A nanobody against a Streptomyces peptidase inhibitor family I36 protein

The target is a peptidase inhibitor family I36 protein from Streptomyces.
Target sequence: MKRLKVLFGATSVLLGGFFAASASAQIQHSPDDCPDKHFCVWSESNYEGKLDTTHQDALPPRSCTWLGVDAKSVVNNTDYNVNTYSKAGGGCGPTKRPHTIRSHERNWNMPVFAHIGYVYKGD
Starting nanobody, numbered sequentially like the target: QVQLQESGGGLVQPGGSLRLSCAASGTGKMSYEVGWYRQAPGKERELVASINTRGNTNYAESVEGRFTISRDNVKNTLYLQMNSLKPEDTAMYYCRDFLTDSWGQGTQVTVSS

Backbone model:
């Protein structure tokens, strides 16, 4: 389910003005947009940009699948650790150590070599 | 809210094929994250196949190579092509929209041995 949250500043009354809510007040992306039991990544930091969601049942158990983007923020609402690699860091490899996003962790700004481009289900 | 309706189940001999369909209707469109589950009597419901938001597919090991999930976004329909069916594939099959947490009512697949 995609939720669109519109936040207006304080409940102040706009008197006498033609102020439509600006585009900046129309949409706010939030880590709470990640559904329960899902691994969620955003294309930009601070949970901005395109949201991609994957239910924990659908996480690859032993393969390293390219997401199509090196994501910059993450919420792991699954019951599992999720192992990740970045494409900028050279992708998956048998000798490469993954960056692990632990169950119920989040990160608003992944560092460059830990951007999330590949995922697989951990323990 | 999307409403899901499965069809295409039935009785088939081992080694046979079936194609399941899941049509989405109502006021919503099927989301980008969708899949097929199955539940045999006395067992928990299990994921069989899914398509994630990027279009990547995932399959349970027990069906990989035999089942193929696909979708037609114009018809708002999800498919499961089931080949080389075995008695252990006998179950009620459900489609699910993961993002709305919507389920169909199910379609029975029976593979007689």
């Amino acid at each position: 389910m995609k939720r669109l949250k519109v936040l207006f500043g304080a409940t102040s009354v706009l008197l006498g003005g033609f102020f439509a809510a600006s585009a900046s007040a129309q949409i706010q992306h939030s880590p709470d947009d990640c559904p329960d039991k899902h691994f969620c990544v955003w294309s930009e930091s601070n949970y901005e940009g395109k949201l991609d969601t994957t239910h924990q049942d659908a996480l690859p158990p032993r393969s390293c699948t390219w997401l199509g983007v090196d994501a910059k923020s993450v919420v792991n609402n699954t019951d599992y650790n999720v192992n990740t690699y970045s494409k900028a860091g050279g992708g998956c490899g048998p000798t490469k150590r993954p960056h692990t996003i632990r169950s119920h962790e989040r990160n608003w700004n992944m560092p460059v070599f830990a951007h999330i481009g590949y995922v697989y289900k951990g323990d | 809210q999307v409403q899901l309706q499965e069809s295409g189940g039935g009785l088939v001999q081992p080694g046979g094929s079936l194609r399941l369909s899941c049509a989405a209707s109502g006021t919503g469109k099927m989301s980008y994250e969708v899949g097929w589950y199955r539940q045999a009597p006395g067992k928990e419901r299990e994921l069989v196949a899914s398509i994630n938001t990027r279009g990547n597919t995932n399959y349970a090991e027990s069906v990989e190579g035999r089942f193929t999930i696909s979708r037609d976004n114009v018809k708002n329909t999800l498919y499961l092509q089931m080949n080389s069916l075995k008695p252990e594939d006998t179950a009620m099959y459900y489609c699910r929209d993961f993002l709305t947490d919507s389920w169909g009512q199910g379609t029975q697949v029976t593979v007689s041995s």
Every structure here is a model, and every verdict on binding comes from computed interface scores, not from experiment.

Round 1. The first substitution put lysine in place of Arg54, in CDR2 of the nanobody. The modelled interface deteriorated sharply, and the starting design remained the incumbent. Arg54 had formed a salt bridge with the target's Asp52 and a hydrogen bond to the backbone of the target's Leu67, although it also sat near a like charge, the target's Lys50. With lysine the model settled on no trustworthy pose, so the new contacts cannot be read. Lysine keeps the positive charge, so loss of charge cannot be the reason, and the old contacts alone do not supply another.

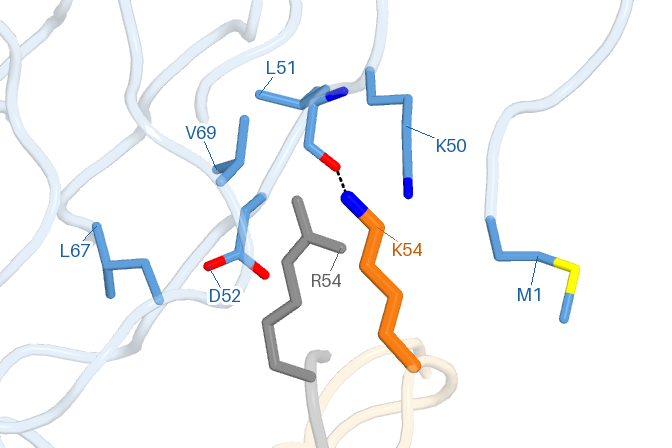
Arg54 to lysine, with the old side chain in gray, the new one in orange and target residues, including Lys50, Asp52 and Leu67, in blue. Dashes in these pictures mark polar contacts in a single prediction; the text counts only contacts that most of the models share.

Round 2. Next came glutamine in place of Thr53, the neighbouring CDR2 position. The modelled interface improved plainly, and this variant became the incumbent. Thr53 had hydrogen-bonded to the target's Asp52 and lain against the target's own Thr53. Glutamine gave up both and came only marginally near the target's Leu51. Elsewhere, the binder's Asn58 gained a hydrogen bond to the backbone of the target's Ala58, while Arg54 and Leu99 each lost a contact. On balance the contacts do not explain the gain.

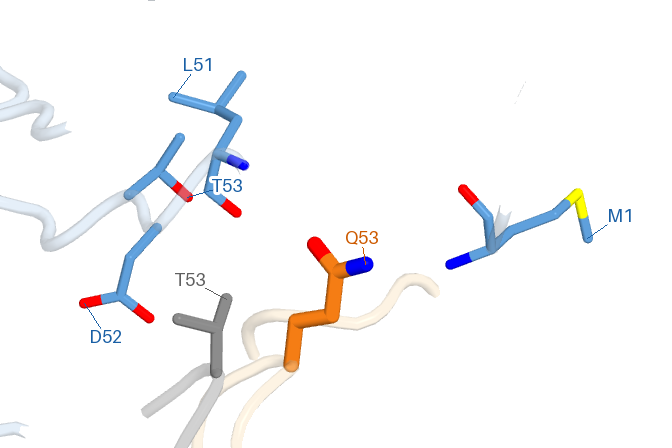
Thr53 to glutamine, with the target's Leu51, Asp52 and Thr53.

Round 3. Proline took the place of Arg54 on the new incumbent. The modelled interface deteriorated sharply, so the glutamine variant was kept. Arg54 still held its salt bridge with the target's Asp52, and no reliable pose emerged for the proline version. Proline has neither a charge nor a polar side chain to offer Asp52, which is probably part of the trouble. It cannot be all of it, since lysine, with its charge intact, had fared just as badly here.

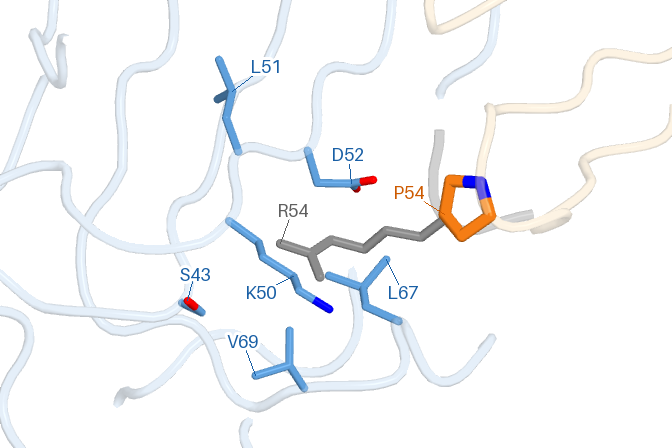
Arg54 to proline, laid onto the earlier design's pose, with the target's Lys50, Asp52 and Leu67 among the residues drawn.

Round 4. This round moved to CDR3, with asparagine in place of Phe98. A sharp deterioration of the modelled interface followed, and the incumbent stood. Phe98 had rested its aromatic ring against the target's His55. The asparagine variant gave no dependable pose. The likely reason is that a small polar side chain cannot replace the broad, nonpolar surface of phenylalanine.

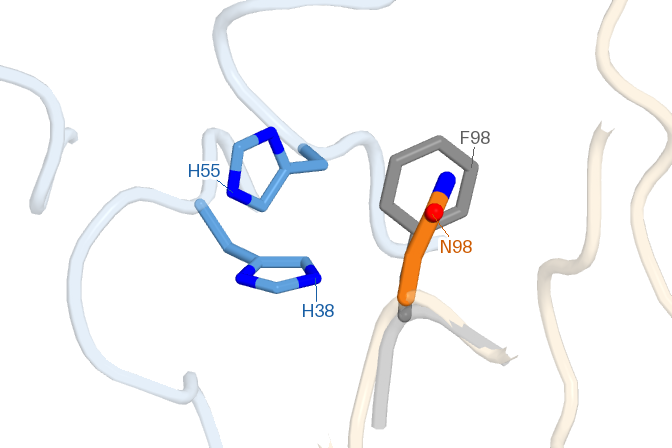
Phe98 to asparagine, laid onto the earlier design's pose, with the target's His38 and His55.

Round 5. Back in CDR2, phenylalanine replaced Asn56. The modelled interface was essentially unchanged, and the incumbent was retained. Asn56 had hydrogen-bonded to the backbone of the target's Leu67. Phenylalanine exchanged that bond for contact with the target's Trp66, Leu67 and Gly68, and the binder's Tyr32 picked up a hydrogen bond to the target's Thr53. Presumably the new nonpolar contact roughly paid for the lost hydrogen bond.

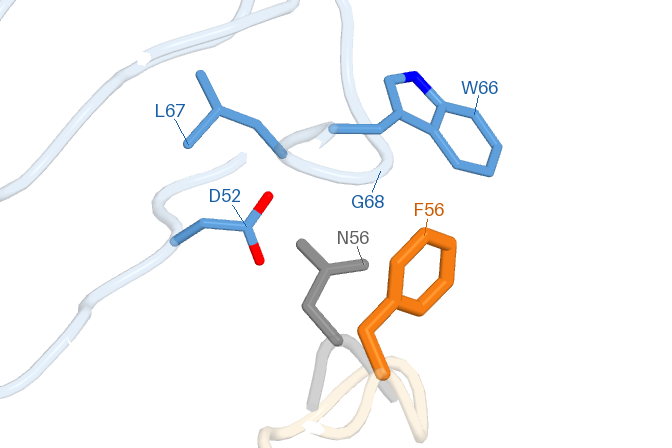
Asn56 to phenylalanine, with the target's Asp52, Trp66, Leu67 and Gly68.

Round 6. The substitution here was asparagine in place of Leu99, beside Phe98 in CDR3. The modelled interface deteriorated sharply, leaving the incumbent in place. Leu99 had been nestled against the target's His38, and with asparagine the model lost confidence in any pose. A polar amide is a poor substitute for leucine's nonpolar side chain, which may be why.

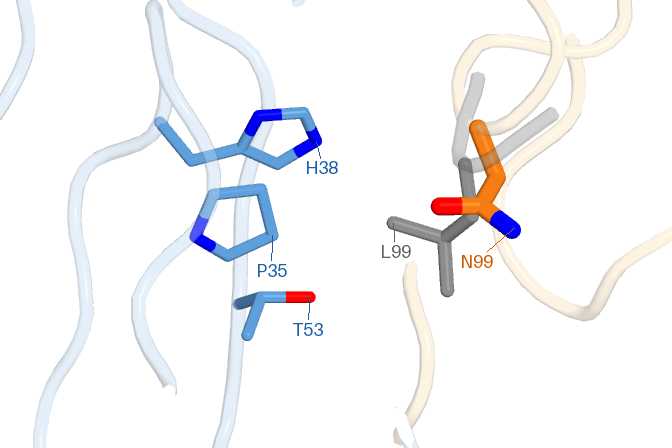
Leu99 to asparagine, with the target's Pro35, His38 and Thr53.

Round 7. Lysine then went in place of Asn52, at the CDR2 position just before Gln53. The modelled interface improved greatly, and the lysine variant became the incumbent. Asn52 had made one hydrogen bond to the target's Asp52. Lys52 formed a salt bridge with that aspartate, hydrogen-bonded to the backbone of the target's Thr53 and to Thr54, and lay against Thr54. The binder's Tyr32 now also reached Asp52, though Glu33 lost hydrogen bonds to the target's His38 and Thr53. The likeliest reason for the gain is charge: a positive side chain now met a negative one.

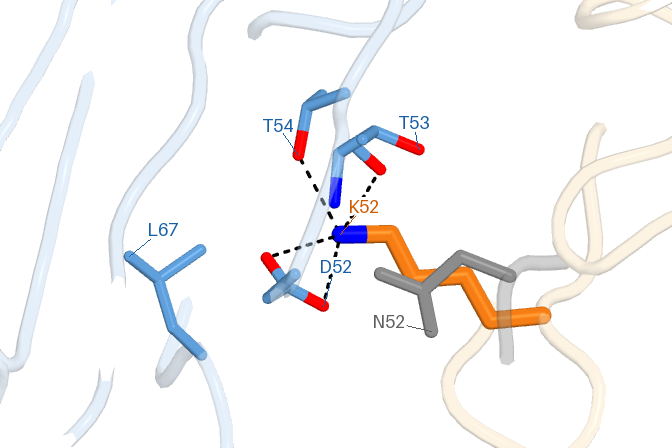
Asn52 to lysine, with the target's Asp52, Thr53, Thr54 and Leu67.

Round 8. Position 99 was revisited, with valine in place of Leu99. The modelled interface deteriorated sharply, and the Lys52 design remained the incumbent. Leucine's contact with the target's His38 vanished, valine held no lasting contact of its own, and the binder's Asn58 drew away from the target's Ala58. Valine is nonpolar too but smaller, so it probably falls short of the surface that leucine reached.

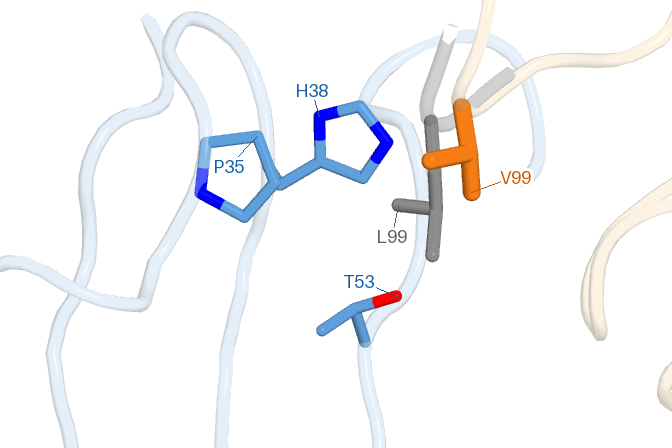
Leu99 to valine, with the target's Pro35, His38 and Thr53.

Round 9. Four substitutions arrived together: asparagine for Lys29 and leucine for Glu33 in CDR1, and asparagine for Arg54 and leucine for Asn56 in CDR2. The modelled interface deteriorated sharply, so none was carried forward. Position 29 had no steady contact before or after. Leu33 kept contact with the target's His55 but lost the hydrogen bond to its backbone, and Asn54 lost the salt bridge with Asp52. Leu56 settled against the target's Leu67. The whole pose shifted, and Tyr32 swapped Asp52 for His38. Leucine's inability to hydrogen-bond at position 33 may have contributed, but the four effects cannot be separated.

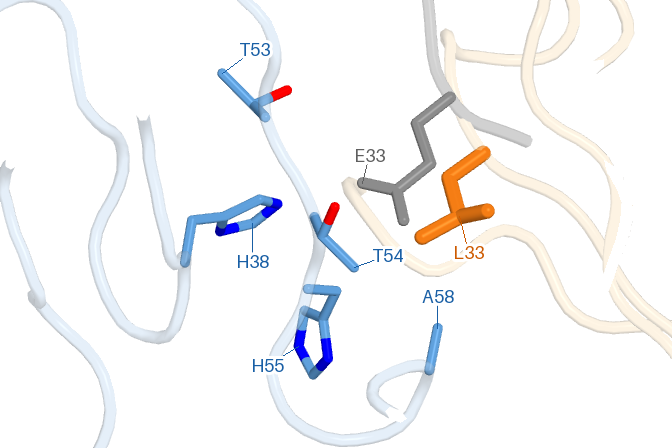
Glu33 to leucine, with the target's His38, Thr53, Thr54, His55 and Ala58.

Round 10. Another set of four followed: valine for Lys52 in CDR2, with methionine for Arg96, glutamine for Phe98 and arginine for Leu99 in CDR3. The modelled interface deteriorated sharply, and the incumbent held. At stake were the Lys52 salt bridge with the target's Asp52, an Arg96 salt bridge with the target's Asp57, and the contacts of Phe98 with His55 and Leu99 with His38. No credible pose replaced them. Removing two positive charges that faced aspartates probably hurt, though no single change can be blamed.

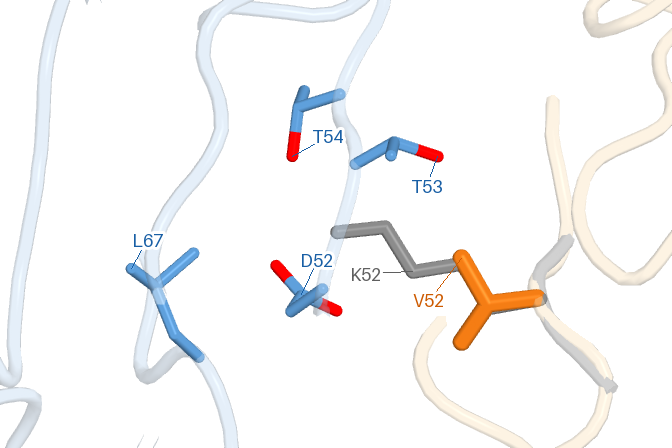
Lys52 to valine, laid onto the earlier design's pose, with the target's Asp52, Thr53, Thr54 and Leu67.

Round 11. Asparagine in place of Phe98 was tried again, now on the Lys52 incumbent. The modelled interface once more deteriorated sharply, and Phe98 stayed. This time the pose could be read. Asn98 still touched the target's His55, but Tyr37 lost its hydrogen bond to the target's Asp57, Leu47 lost contact with the same residue, and Asn58 traded Ala58 for Thr65. The smaller, polar side chain may simply anchor this region less well than an aromatic ring.

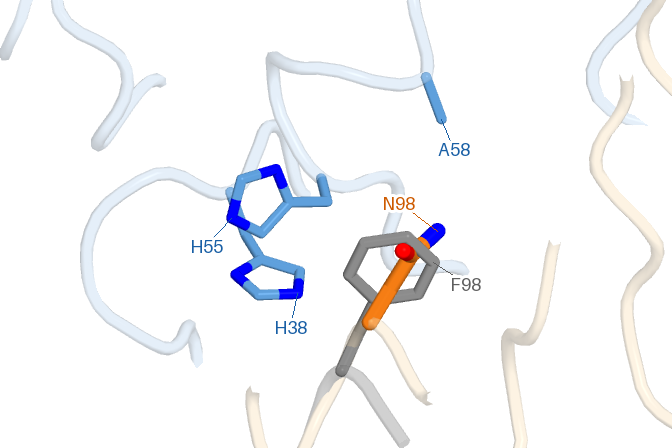
Phe98 to asparagine on the later design, with the target's His38, His55 and Ala58.

Round 12. This combination placed asparagine at Lys52, threonine at Gln53 and asparagine at Arg54, all in CDR2, plus tyrosine at Leu99 in CDR3. The modelled interface deteriorated sharply, and nothing was adopted. Lys52 and Arg54 had both bridged to the target's Asp52, Leu99 had rested on His38, and Gln53 had made no steady contact. The new pose was too uncertain to interpret. Losing both positive charges near Asp52 is a plausible reason, but the larger, more polar tyrosine arrived at the same time.

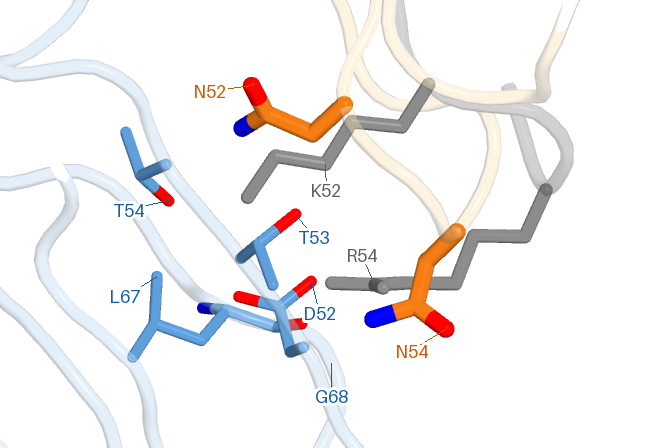
Arg54 and Lys52 to asparagine, laid onto the earlier design's pose, with the target's Asp52, Thr53, Thr54, Leu67 and Gly68.

Round 13. Here leucine replaced Met30 in CDR1, while serine replaced Gln53, asparagine replaced Arg54 and leucine replaced Asn56 in CDR2. The modelled interface improved plainly, and all four substitutions passed into the new incumbent. Positions 30 and 53 had no steady target contact before or after. Asn54 gave up the salt bridge with the target's Asp52 and only skimmed Gly68, but Lys52 still bridged to that aspartate. Leu56 exchanged a hydrogen bond to the backbone of Trp66 for nonpolar contact with Trp66 and Leu67. That contact may have helped, although the set does not show which change mattered.

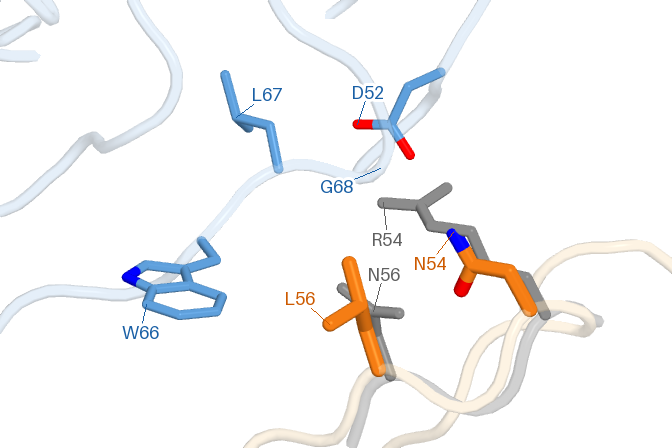
Arg54 to asparagine and Asn56 to leucine, with the target's Asp52, Trp66, Leu67 and Gly68.

Round 14. The next four were threonine for Tyr32 in CDR1, leucine for Lys52 and tyrosine for Thr57 in CDR2, and glutamine for Phe98 in CDR3. The modelled interface deteriorated sharply, and the incumbent survived. Tyr32 and Lys52 had both engaged the target's Asp52, and Phe98 had covered His55; Thr57 had no steady contact. No pose was secure enough to show what replaced them. Leucine cannot answer the charge of Asp52, a likely contributor among several.

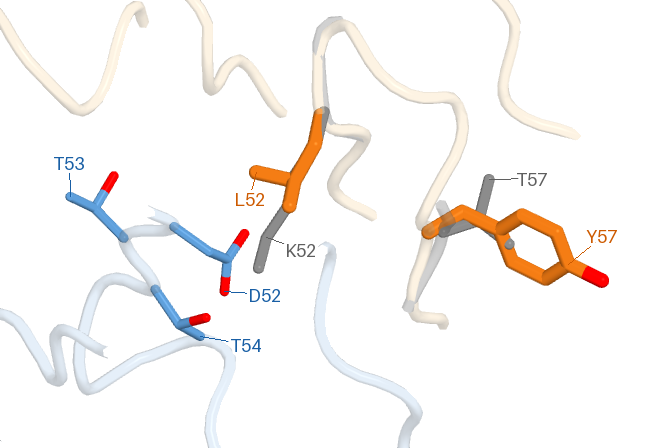
Lys52 to leucine and Thr57 to tyrosine, laid onto the earlier design's pose, with the target's Asp52, Thr53 and Thr54.

Round 15. A single substitution followed, isoleucine in place of Leu56. The modelled interface barely changed, and leucine was kept. Isoleucine stayed against the target's Trp66 but no longer lay against Leu67. The two side chains are equally nonpolar and alike in size, which probably explains the tie.

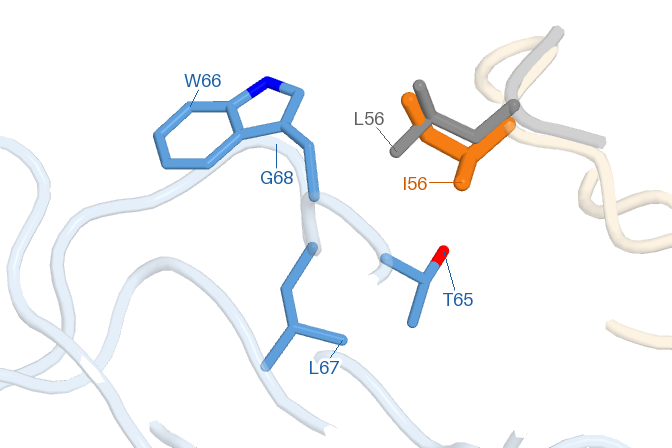
Leu56 to isoleucine, with the target's Thr65, Trp66, Leu67 and Gly68.

Round 16. Phenylalanine for Tyr32, glutamine for Asn58, and glycine for both Arg96 and Leu99 were introduced together. The modelled interface deteriorated sharply, and the incumbent was unchanged. Tyr32 had hydrogen-bonded to the target's Asp52, Asn58 had touched Ala58, and Leu99 had covered His38, while Arg96 only grazed His55 and Asp57. The resulting pose was unreliable. Glycine has no side chain with which to cover His38, a probable part of the loss.

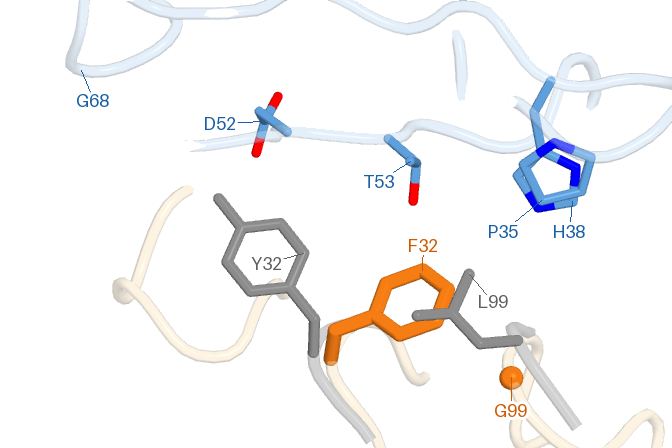
Tyr32 to phenylalanine and Leu99 to glycine, with the target's Pro35, His38, Asp52, Thr53 and Gly68.

Round 17. Aspartate replaced Tyr32, threonine replaced Asn54, serine replaced Phe98 and proline replaced Leu99. The modelled interface deteriorated sharply, and again nothing was carried forward. Asp32 now faced the target's Asp52, negative against negative. Ser98 and Pro99 made only glancing contacts where Phe98 and Leu99 had sat firmly, and Thr54 was little better placed. The binder's Glu61 also lost its salt bridge with the target's Arg62. Charge repulsion at position 32 is a reasonable suspect, but not an isolated one.

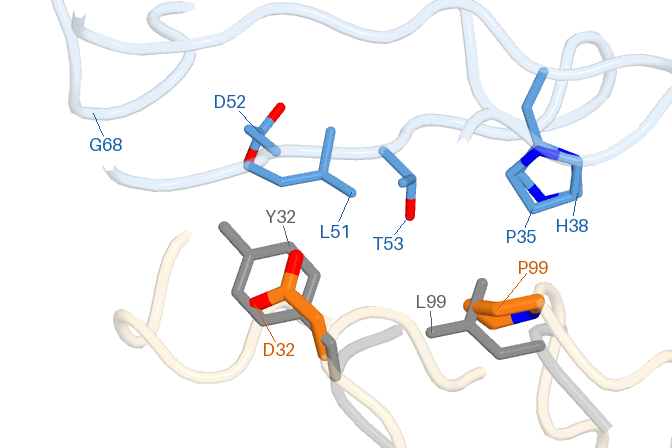
Tyr32 to aspartate and Leu99 to proline, with the target's Pro35, His38, Asp52 and Thr53 among the residues drawn.

Round 18. Leucine in place of Arg96, in CDR3, was tested alone. The modelled interface deteriorated sharply, and the incumbent stayed. Arg96 had come only marginally near the target's His55 and Asp57, and Leu96 made no steady contact. The pose nevertheless shifted. Losing a positive charge near Asp57 may matter, but such slight contacts do not explain so large an effect.

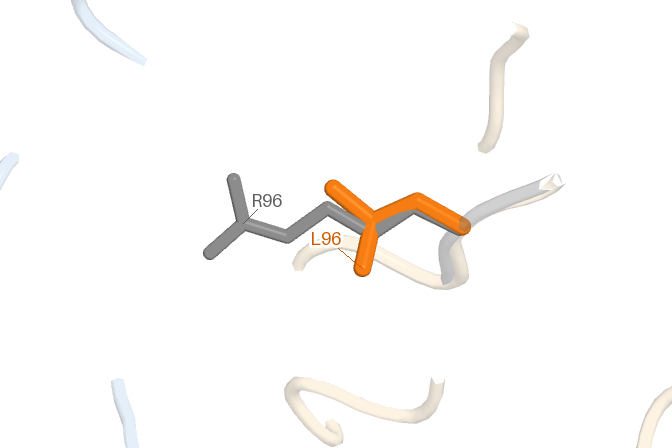
Arg96 to leucine, with the old binder laid onto the new pose and no target residue close enough to be drawn.

The best design overall was therefore the one from round 13, whose modelled interface was far better than that of the starting nanobody. It carries Leu30, Lys52, Ser53, Asn54 and Leu56.
Final design: QVQLQESGGGLVQPGGSLRLSCAASGTGKLSYEVGWYRQAPGKERELVASIKSNGLTNYAESVEGRFTISRDNVKNTLYLQMNSLKPEDTAMYYCRDFLTDSWGQGTQVTVSS

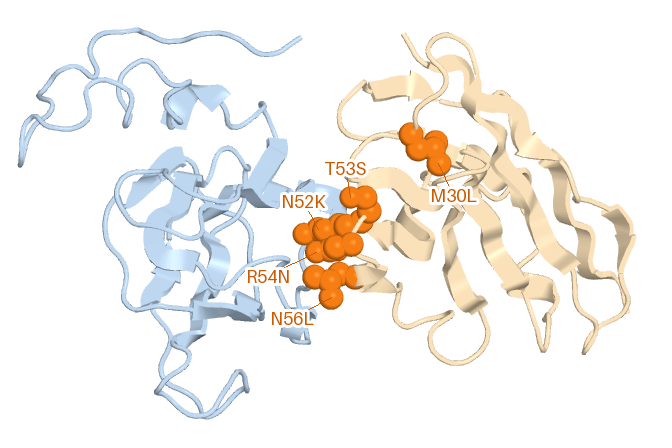
The whole final complex, with the target in pale blue, the binder in pale orange and the side chains that differ from the start as orange spheres.

What the predictions favor for this target is a positive charge facing Asp52, flanked by nonpolar contacts. Lysine at position 52 is the clearest case: alone it brought a large predicted gain, and every combination that removed it did badly. In CDR3, position 98 wants a large aromatic side chain against His55; asparagine failed there twice on its own. Position 99 wants leucine against His38, since both asparagine and the shorter valine failed alone. Arg96 is also best kept, although its contacts do not show why.

Position 56 is more forgiving. Asparagine and phenylalanine ranked about level, as did leucine and isoleucine, so a nonpolar side chain against Trp66 and Leu67 is a sound choice. Position 54 depends on its surroundings: lysine and proline failed alone before Lys52 was present, yet asparagine was tolerated in the winning combination after it. Tyr32 and Glu33 appear worth keeping for their contacts with Asp52 and His55, but they were changed only alongside other residues, so that advice is tentative. The things to avoid are a negative charge facing Asp52, and small or polar replacements for Phe98 and Leu99.